# Mutating a minibinder against ureidoglycolate lyase

The target is ureidoglycolate lyase from Pseudomonadota.

Target sequence: MTTVLATTPASGGTPVLHRLSIQPLTAEAFARFGDVIESAGHAPIQINHGMTERYHALAQVDTGGAEGHALINLFHALPYELPLRLEEMERHPLGSQAFVPLQETPFIVVVAAAGESVQPCDLQAFVTNGRQGVNYHRGIWHHSLIALQASARFIVVDRGGPGHNCDVVAIGDGCGVLLELPDAG

Starting binder sequence: MAKFSSPADEAFYEAIRDWVRSVLKNPDSSGPEREQAFRFAKYLKKRFGGPDDDDFDRLLSQFQ

All structures and effects on binding described here are computed predictions, not laboratory measurements.

1. The binder's Phe40, in helix 2, goes to Arg. The starting design has no reliable placement on the target, so Phe40 has no assignable partners. At first look, the mutation seems to hurt predicted binding. The variant is also unplaced, leaving no contacts to explain this, and the parent sequence stays.

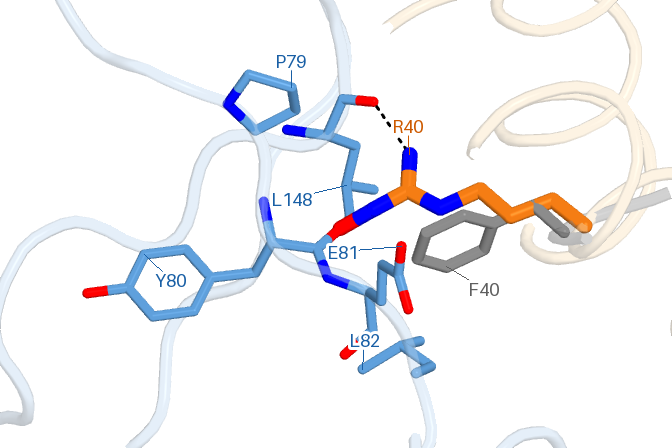
Phe40 to Arg near target Tyr80, Leu82 and Leu148, with the old binder laid onto the new pose, the old side chain gray, the new one orange and target residues blue. Dashes in these pictures mark polar contacts in a single prediction; the description keeps to bonds found in a majority of the models.

2. Gln36, also in helix 2 and without known partners, goes to Arg. With this mutation, the target is predicted to be held more weakly. The model still cannot place the binder, so the cause is unclear, and the mutation is dropped.

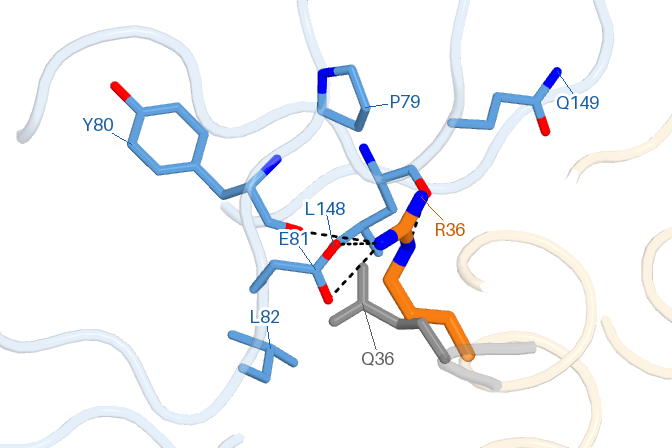
Gln36 to Arg near target Tyr80, Glu81, Leu82 and Leu148.

3. Arg34 to Lys keeps the positive charge at another helix 2 position with no assignable contacts. The computed affinity is about the same. The docking remains uncertain, and the parent sequence is retained.

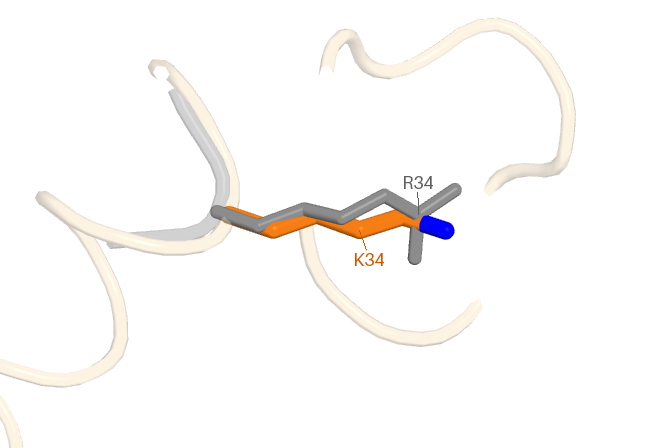
Arg34 to Lys, with no target residue close enough to draw.

4. Gln36 to Asp puts a short acid in place of the neutral amide, whose partners are still unknown. This is expected to weaken binding. Neither charge has helped here, though without a trustworthy complex we cannot say why. Gln36 stays.

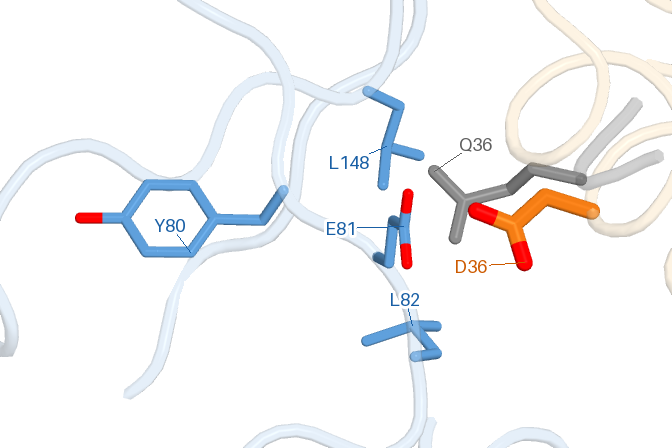
Gln36 to Asp near target Tyr80, Glu81, Leu82 and Leu148.

5. Pro32 to Val and Glu35 to Arg alter two helix 2 residues, neither with defined contacts. The pair appears to help predicted binding greatly and gives the new parent sequence. The binder now docks convincingly, with Val32 against the target's Glu81 and Arg35 forming a salt bridge to it. Reversing the charge plausibly turns repulsion into attraction, and losing proline may alter the start of the helix, but the effects cannot be separated.

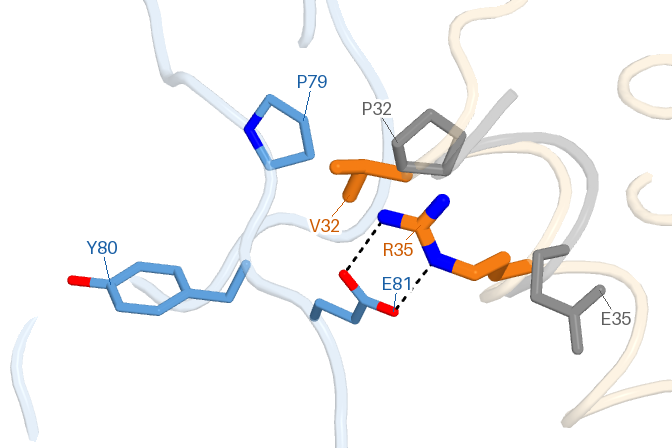
Pro32 to Val and Glu35 to Arg beside target Pro79, Tyr80 and Glu81.

6. This design combines Gln36 to Arg, Phe40 to Asp and Tyr43 to Met. In the parent sequence, Gln36 hydrogen-bonds to the target backbone at Tyr80 and Leu82, Phe40 lies against Leu82, Val127, Leu148 and Leu181, and Tyr43 rests on Leu181 and Pro182. The model predicts a far weaker hold, and the set is discarded. The docking becomes unreliable. Burying an acid among hydrophobic side chains is probably costly, although all three mutations could contribute.

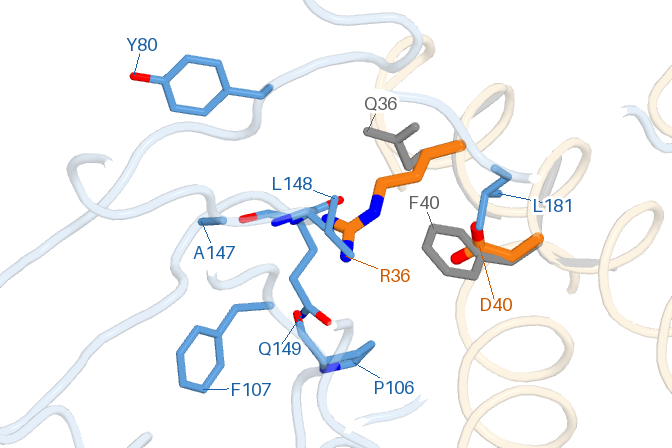
Gln36 to Arg and Phe40 to Asp, laid onto the earlier design's pose, near target Tyr80, Leu148 and Leu181.

7. Phe40 to Leu shrinks the residue on that hydrophobic patch, while Lys42 to His changes one with no steady target contact. Together they sharply reduce computed affinity and are dropped. No dependable complex remains. Leucine may be too small to replace the ring, though His42 cannot be ruled out.

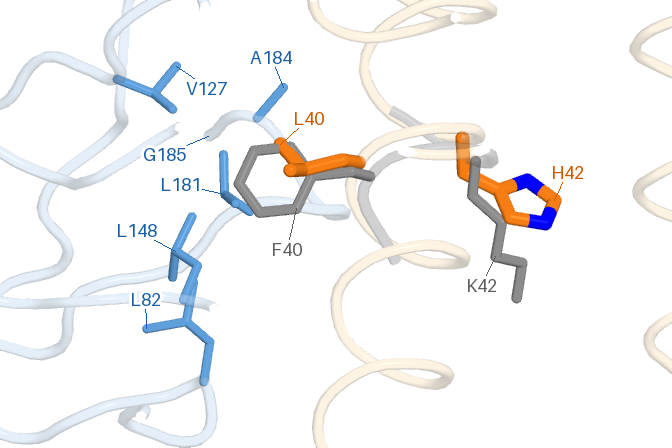
Phe40 to Leu and Lys42 to His, with target Leu82, Val127, Leu148 and Leu181.

8. Leu60 to Glu changes a helix 3 residue that does not steadily touch the target. This is expected to leave binding about as it is. Glu60 also stays clear, which probably explains the tolerance. The parent sequence stands.

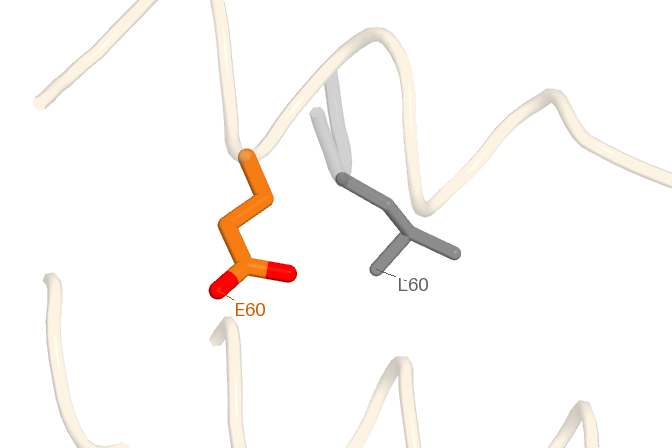
Leu60 to Glu, with no target residue within drawing distance.

9. Glu33 to Lys reverses the charge of a helix 2 residue that lies against the target's Gln149 and Ala150 and hydrogen-bonds to the Ala150 backbone. This seems to hurt predicted binding badly, so Glu33 stays. The binder loses its defined position. A carboxylate can accept a hydrogen bond from a backbone NH and lysine cannot, which is a likely reason.

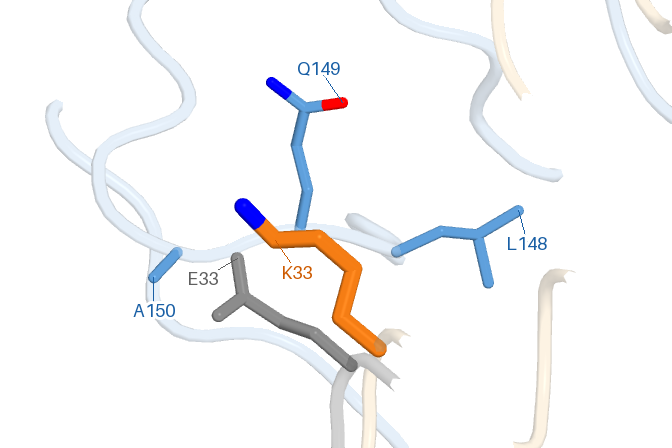
Glu33 to Lys near target Leu148, Gln149 and Ala150.

10. Ile16 to Lys, Phe40 to Thr and Arg47 to Met come together. Ile16, in helix 1, contacts the target's Pro106 and Asn129, Phe40 covers the hydrophobic patch, and Arg47, in helix 2, leans on Pro24. The target is predicted to be held much more weakly, and none is kept. The placement is again uncertain, probably because hydrophobic packing is lost, though no mutation can be singled out.

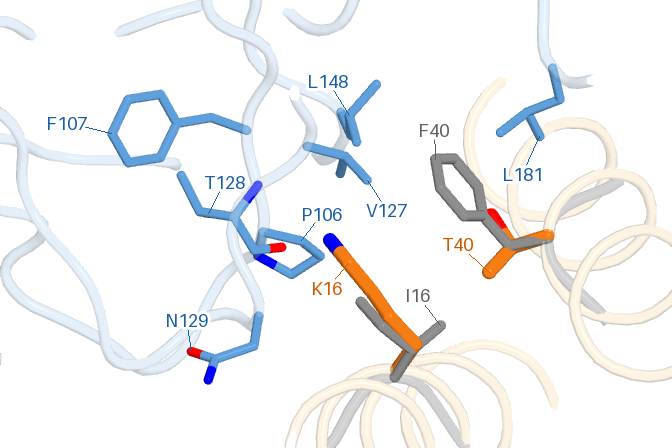
Phe40 to Thr and Ile16 to Lys, laid onto the earlier design's pose, near target Pro106, Val127, Asn129 and Leu148.

11. Trp19 to Thr replaces a helix 1 residue that sits against the target's Pro106, Leu148 and Gln149 and hydrogen-bonds to Gln149. Modelled affinity falls steeply, and Trp19 is retained. The variant has no convincing docking. Threonine presumably can neither cover the indole's broad surface nor reach its hydrogen-bond partner.

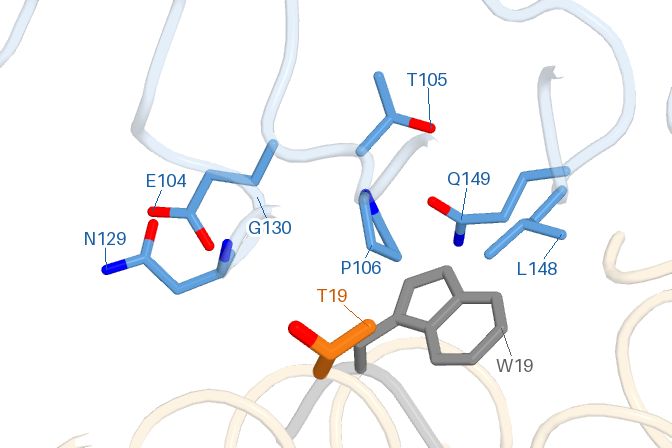
Trp19 to Thr near target Pro106, Leu148 and Gln149.

12. Ala11 to Leu enlarges a helix 1 residue with no steady target contact. This is expected to improve binding, and it enters the parent sequence. Leu11 only grazes the target's Ala40, Asn129 and Arg131, while the binder's Ala15 gains contact with Arg131. The benefit may come from a closer fit along this edge of the interface.

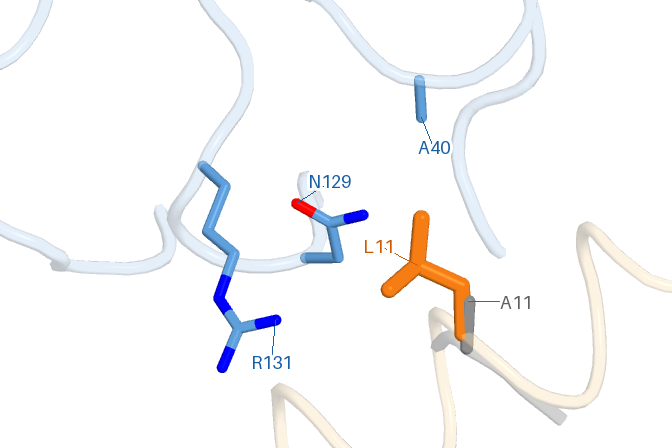
Ala11 to Leu near target Ala40, Asn129 and Arg131.

13. Ala15 to Gly removes the helix 1 methyl group that touches the target's Asn129 and Arg131. It appears to help predicted binding and is carried forward. Gly15 just brushes those residues, and the binder's Phe12 gains contact with Thr128. Glycine usually destabilizes a helix, but here it may let the helix settle closer to the target loop.

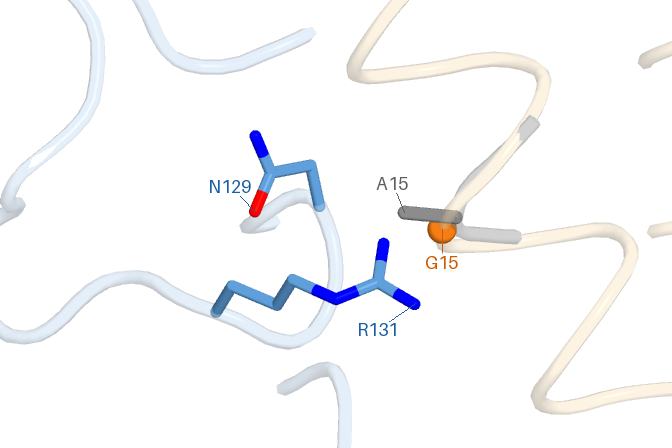
Ala15 to Gly beside target Asn129 and Arg131.

14. This design carries Gln36 to Asn, Lys46 to Arg and Phe56 to Leu. Besides its backbone hydrogen bonds, Gln36 touches the target's Glu81, Leu82 and Leu148. Lys46, in helix 2, forms a salt bridge with Asp183, and Phe56, in helix 3, has no steady partner. The model predicts a tighter hold, and all three join the parent sequence. Asn36 hydrogen-bonds to the backbone of Leu148 as well as Tyr80 and Leu82. Arg46 trades the salt bridge for a hydrogen bond to the Pro182 backbone while still touching Asp183, and Leu56 stays clear. The binder's Val32 gains packing on Pro79 and Arg35 on Glu81, while Arg39 loses its salt bridge to Glu81. The added backbone bonds may explain the gain, but no mutation is isolated.

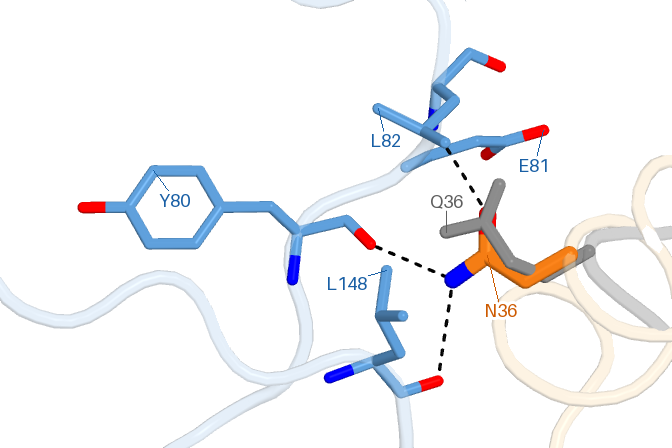
Gln36 to Asn among target Tyr80, Glu81, Leu82 and Leu148.

15. Lys3 to His and Ser6 to Thr alter the N-terminal loop, and Phe63 to Tyr alters helix 3. None of these positions steadily touches the target. Computed affinity is essentially unchanged, and the parent sequence stays. The replacements also make no lasting contact, consistent with that result.

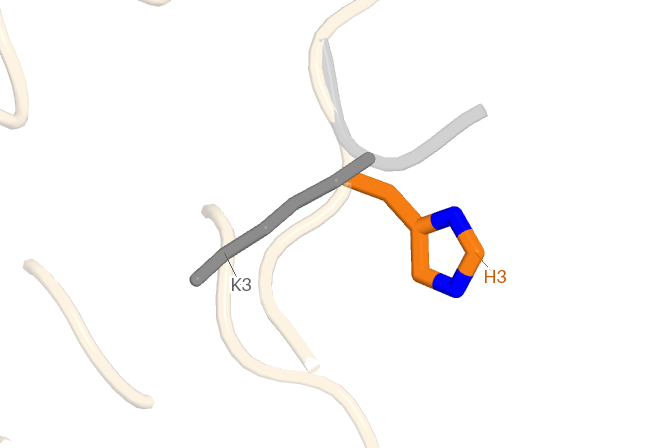
Lys3 to His, with no target residue near enough to show.

16. Phe12 to Leu is paired with Asn36 to Gln. Phe12, in helix 1, lies against the target's Pro24, Val127 and Asn129, and Asn36 bonds to the backbone of Tyr80, Leu82 and Leu148. The pair is expected to weaken binding and is dropped. Leu12 misses Val127, and Gln36 lacks the Leu148 hydrogen bond. The binder's Arg35 packs less on Glu81, while Arg39 regains its salt bridge there and Trp19 reaches Thr105. Those gains apparently do not compensate, and either mutation could be responsible.

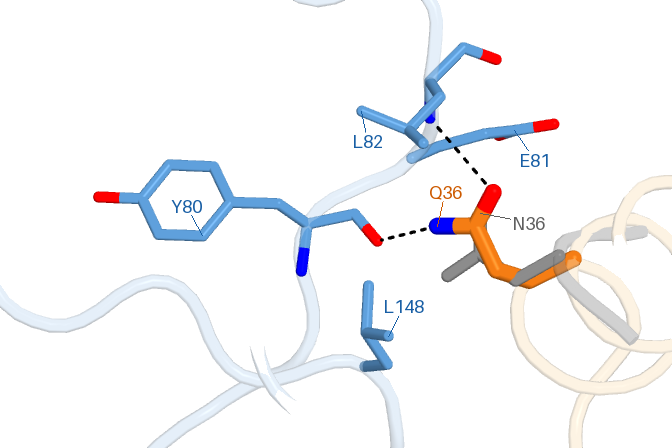
Asn36 to Gln among target Tyr80, Glu81, Leu82 and Leu148.

17. Glu10 to Arg and Glu14 to Phe remove two helix 1 acids. Glu10 has no steady partner, and Glu14 only skims the target's Arg131. The pair seems neutral for predicted binding and is not kept. Neither new side chain engages the target, suggesting that these positions contribute little.

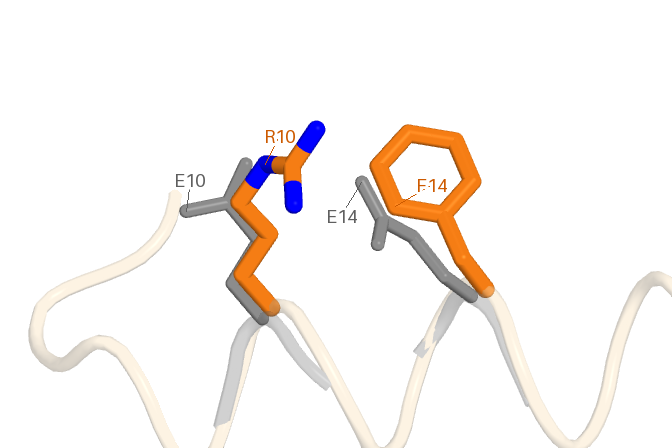
Glu14 to Phe and Glu10 to Arg, with no target residue close enough to draw.

The best design overall is design 14, which docks with confidence and is predicted to bind far better than the start. It carries Ala11 to Leu, Ala15 to Gly, Pro32 to Val, Glu35 to Arg, Gln36 to Asn, Lys46 to Arg and Phe56 to Leu.

Final binder sequence: MAKFSSPADELFYEGIRDWVRSVLKNPDSSGVERRNAFRFAKYLKRRFGGPDDDDLDRLLSQFQ

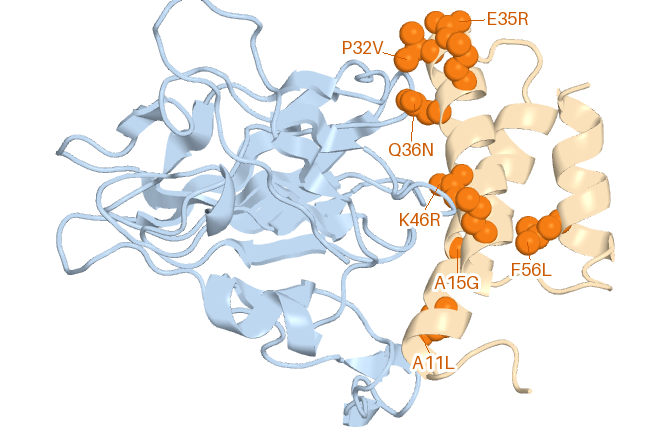
The final complex, with the target pale blue, the binder pale orange and side chains that differ from the start as orange spheres.

Against this target, the predictions favor large hydrophobic side chains on helices 1 and 2. The binder's Phe40 covers Leu82, Val127, Leu148 and Leu181, and Trp19 spans Pro106, Leu148 and Gln149. Around them, Phe12 meets Pro24 and Val127, Ile16 meets Pro106, and Tyr43 meets Leu181 and Pro182. Beside the target's Asn129 and Arg131, leucine is preferred at binder position 11 and glycine at 15, while Asp18 forms a salt bridge with Arg131.

The favored polar groups largely address the target's backbone: Glu33 at Ala150, the short amide of Asn36 at Tyr80, Leu82 and Leu148, Arg39 at Leu82, and Arg46 at Pro182. The target's Glu81 is well matched by Arg35, with Val32 alongside.

The predictions argue against shrinking Trp19, putting lysine at position 33, charging position 36 or replacing Phe40, although some of that evidence comes from combined mutations or uncertain complexes. The mutations tried in the N-terminal loop, at positions 10 and 14, and at 60 and 63 make little predicted difference.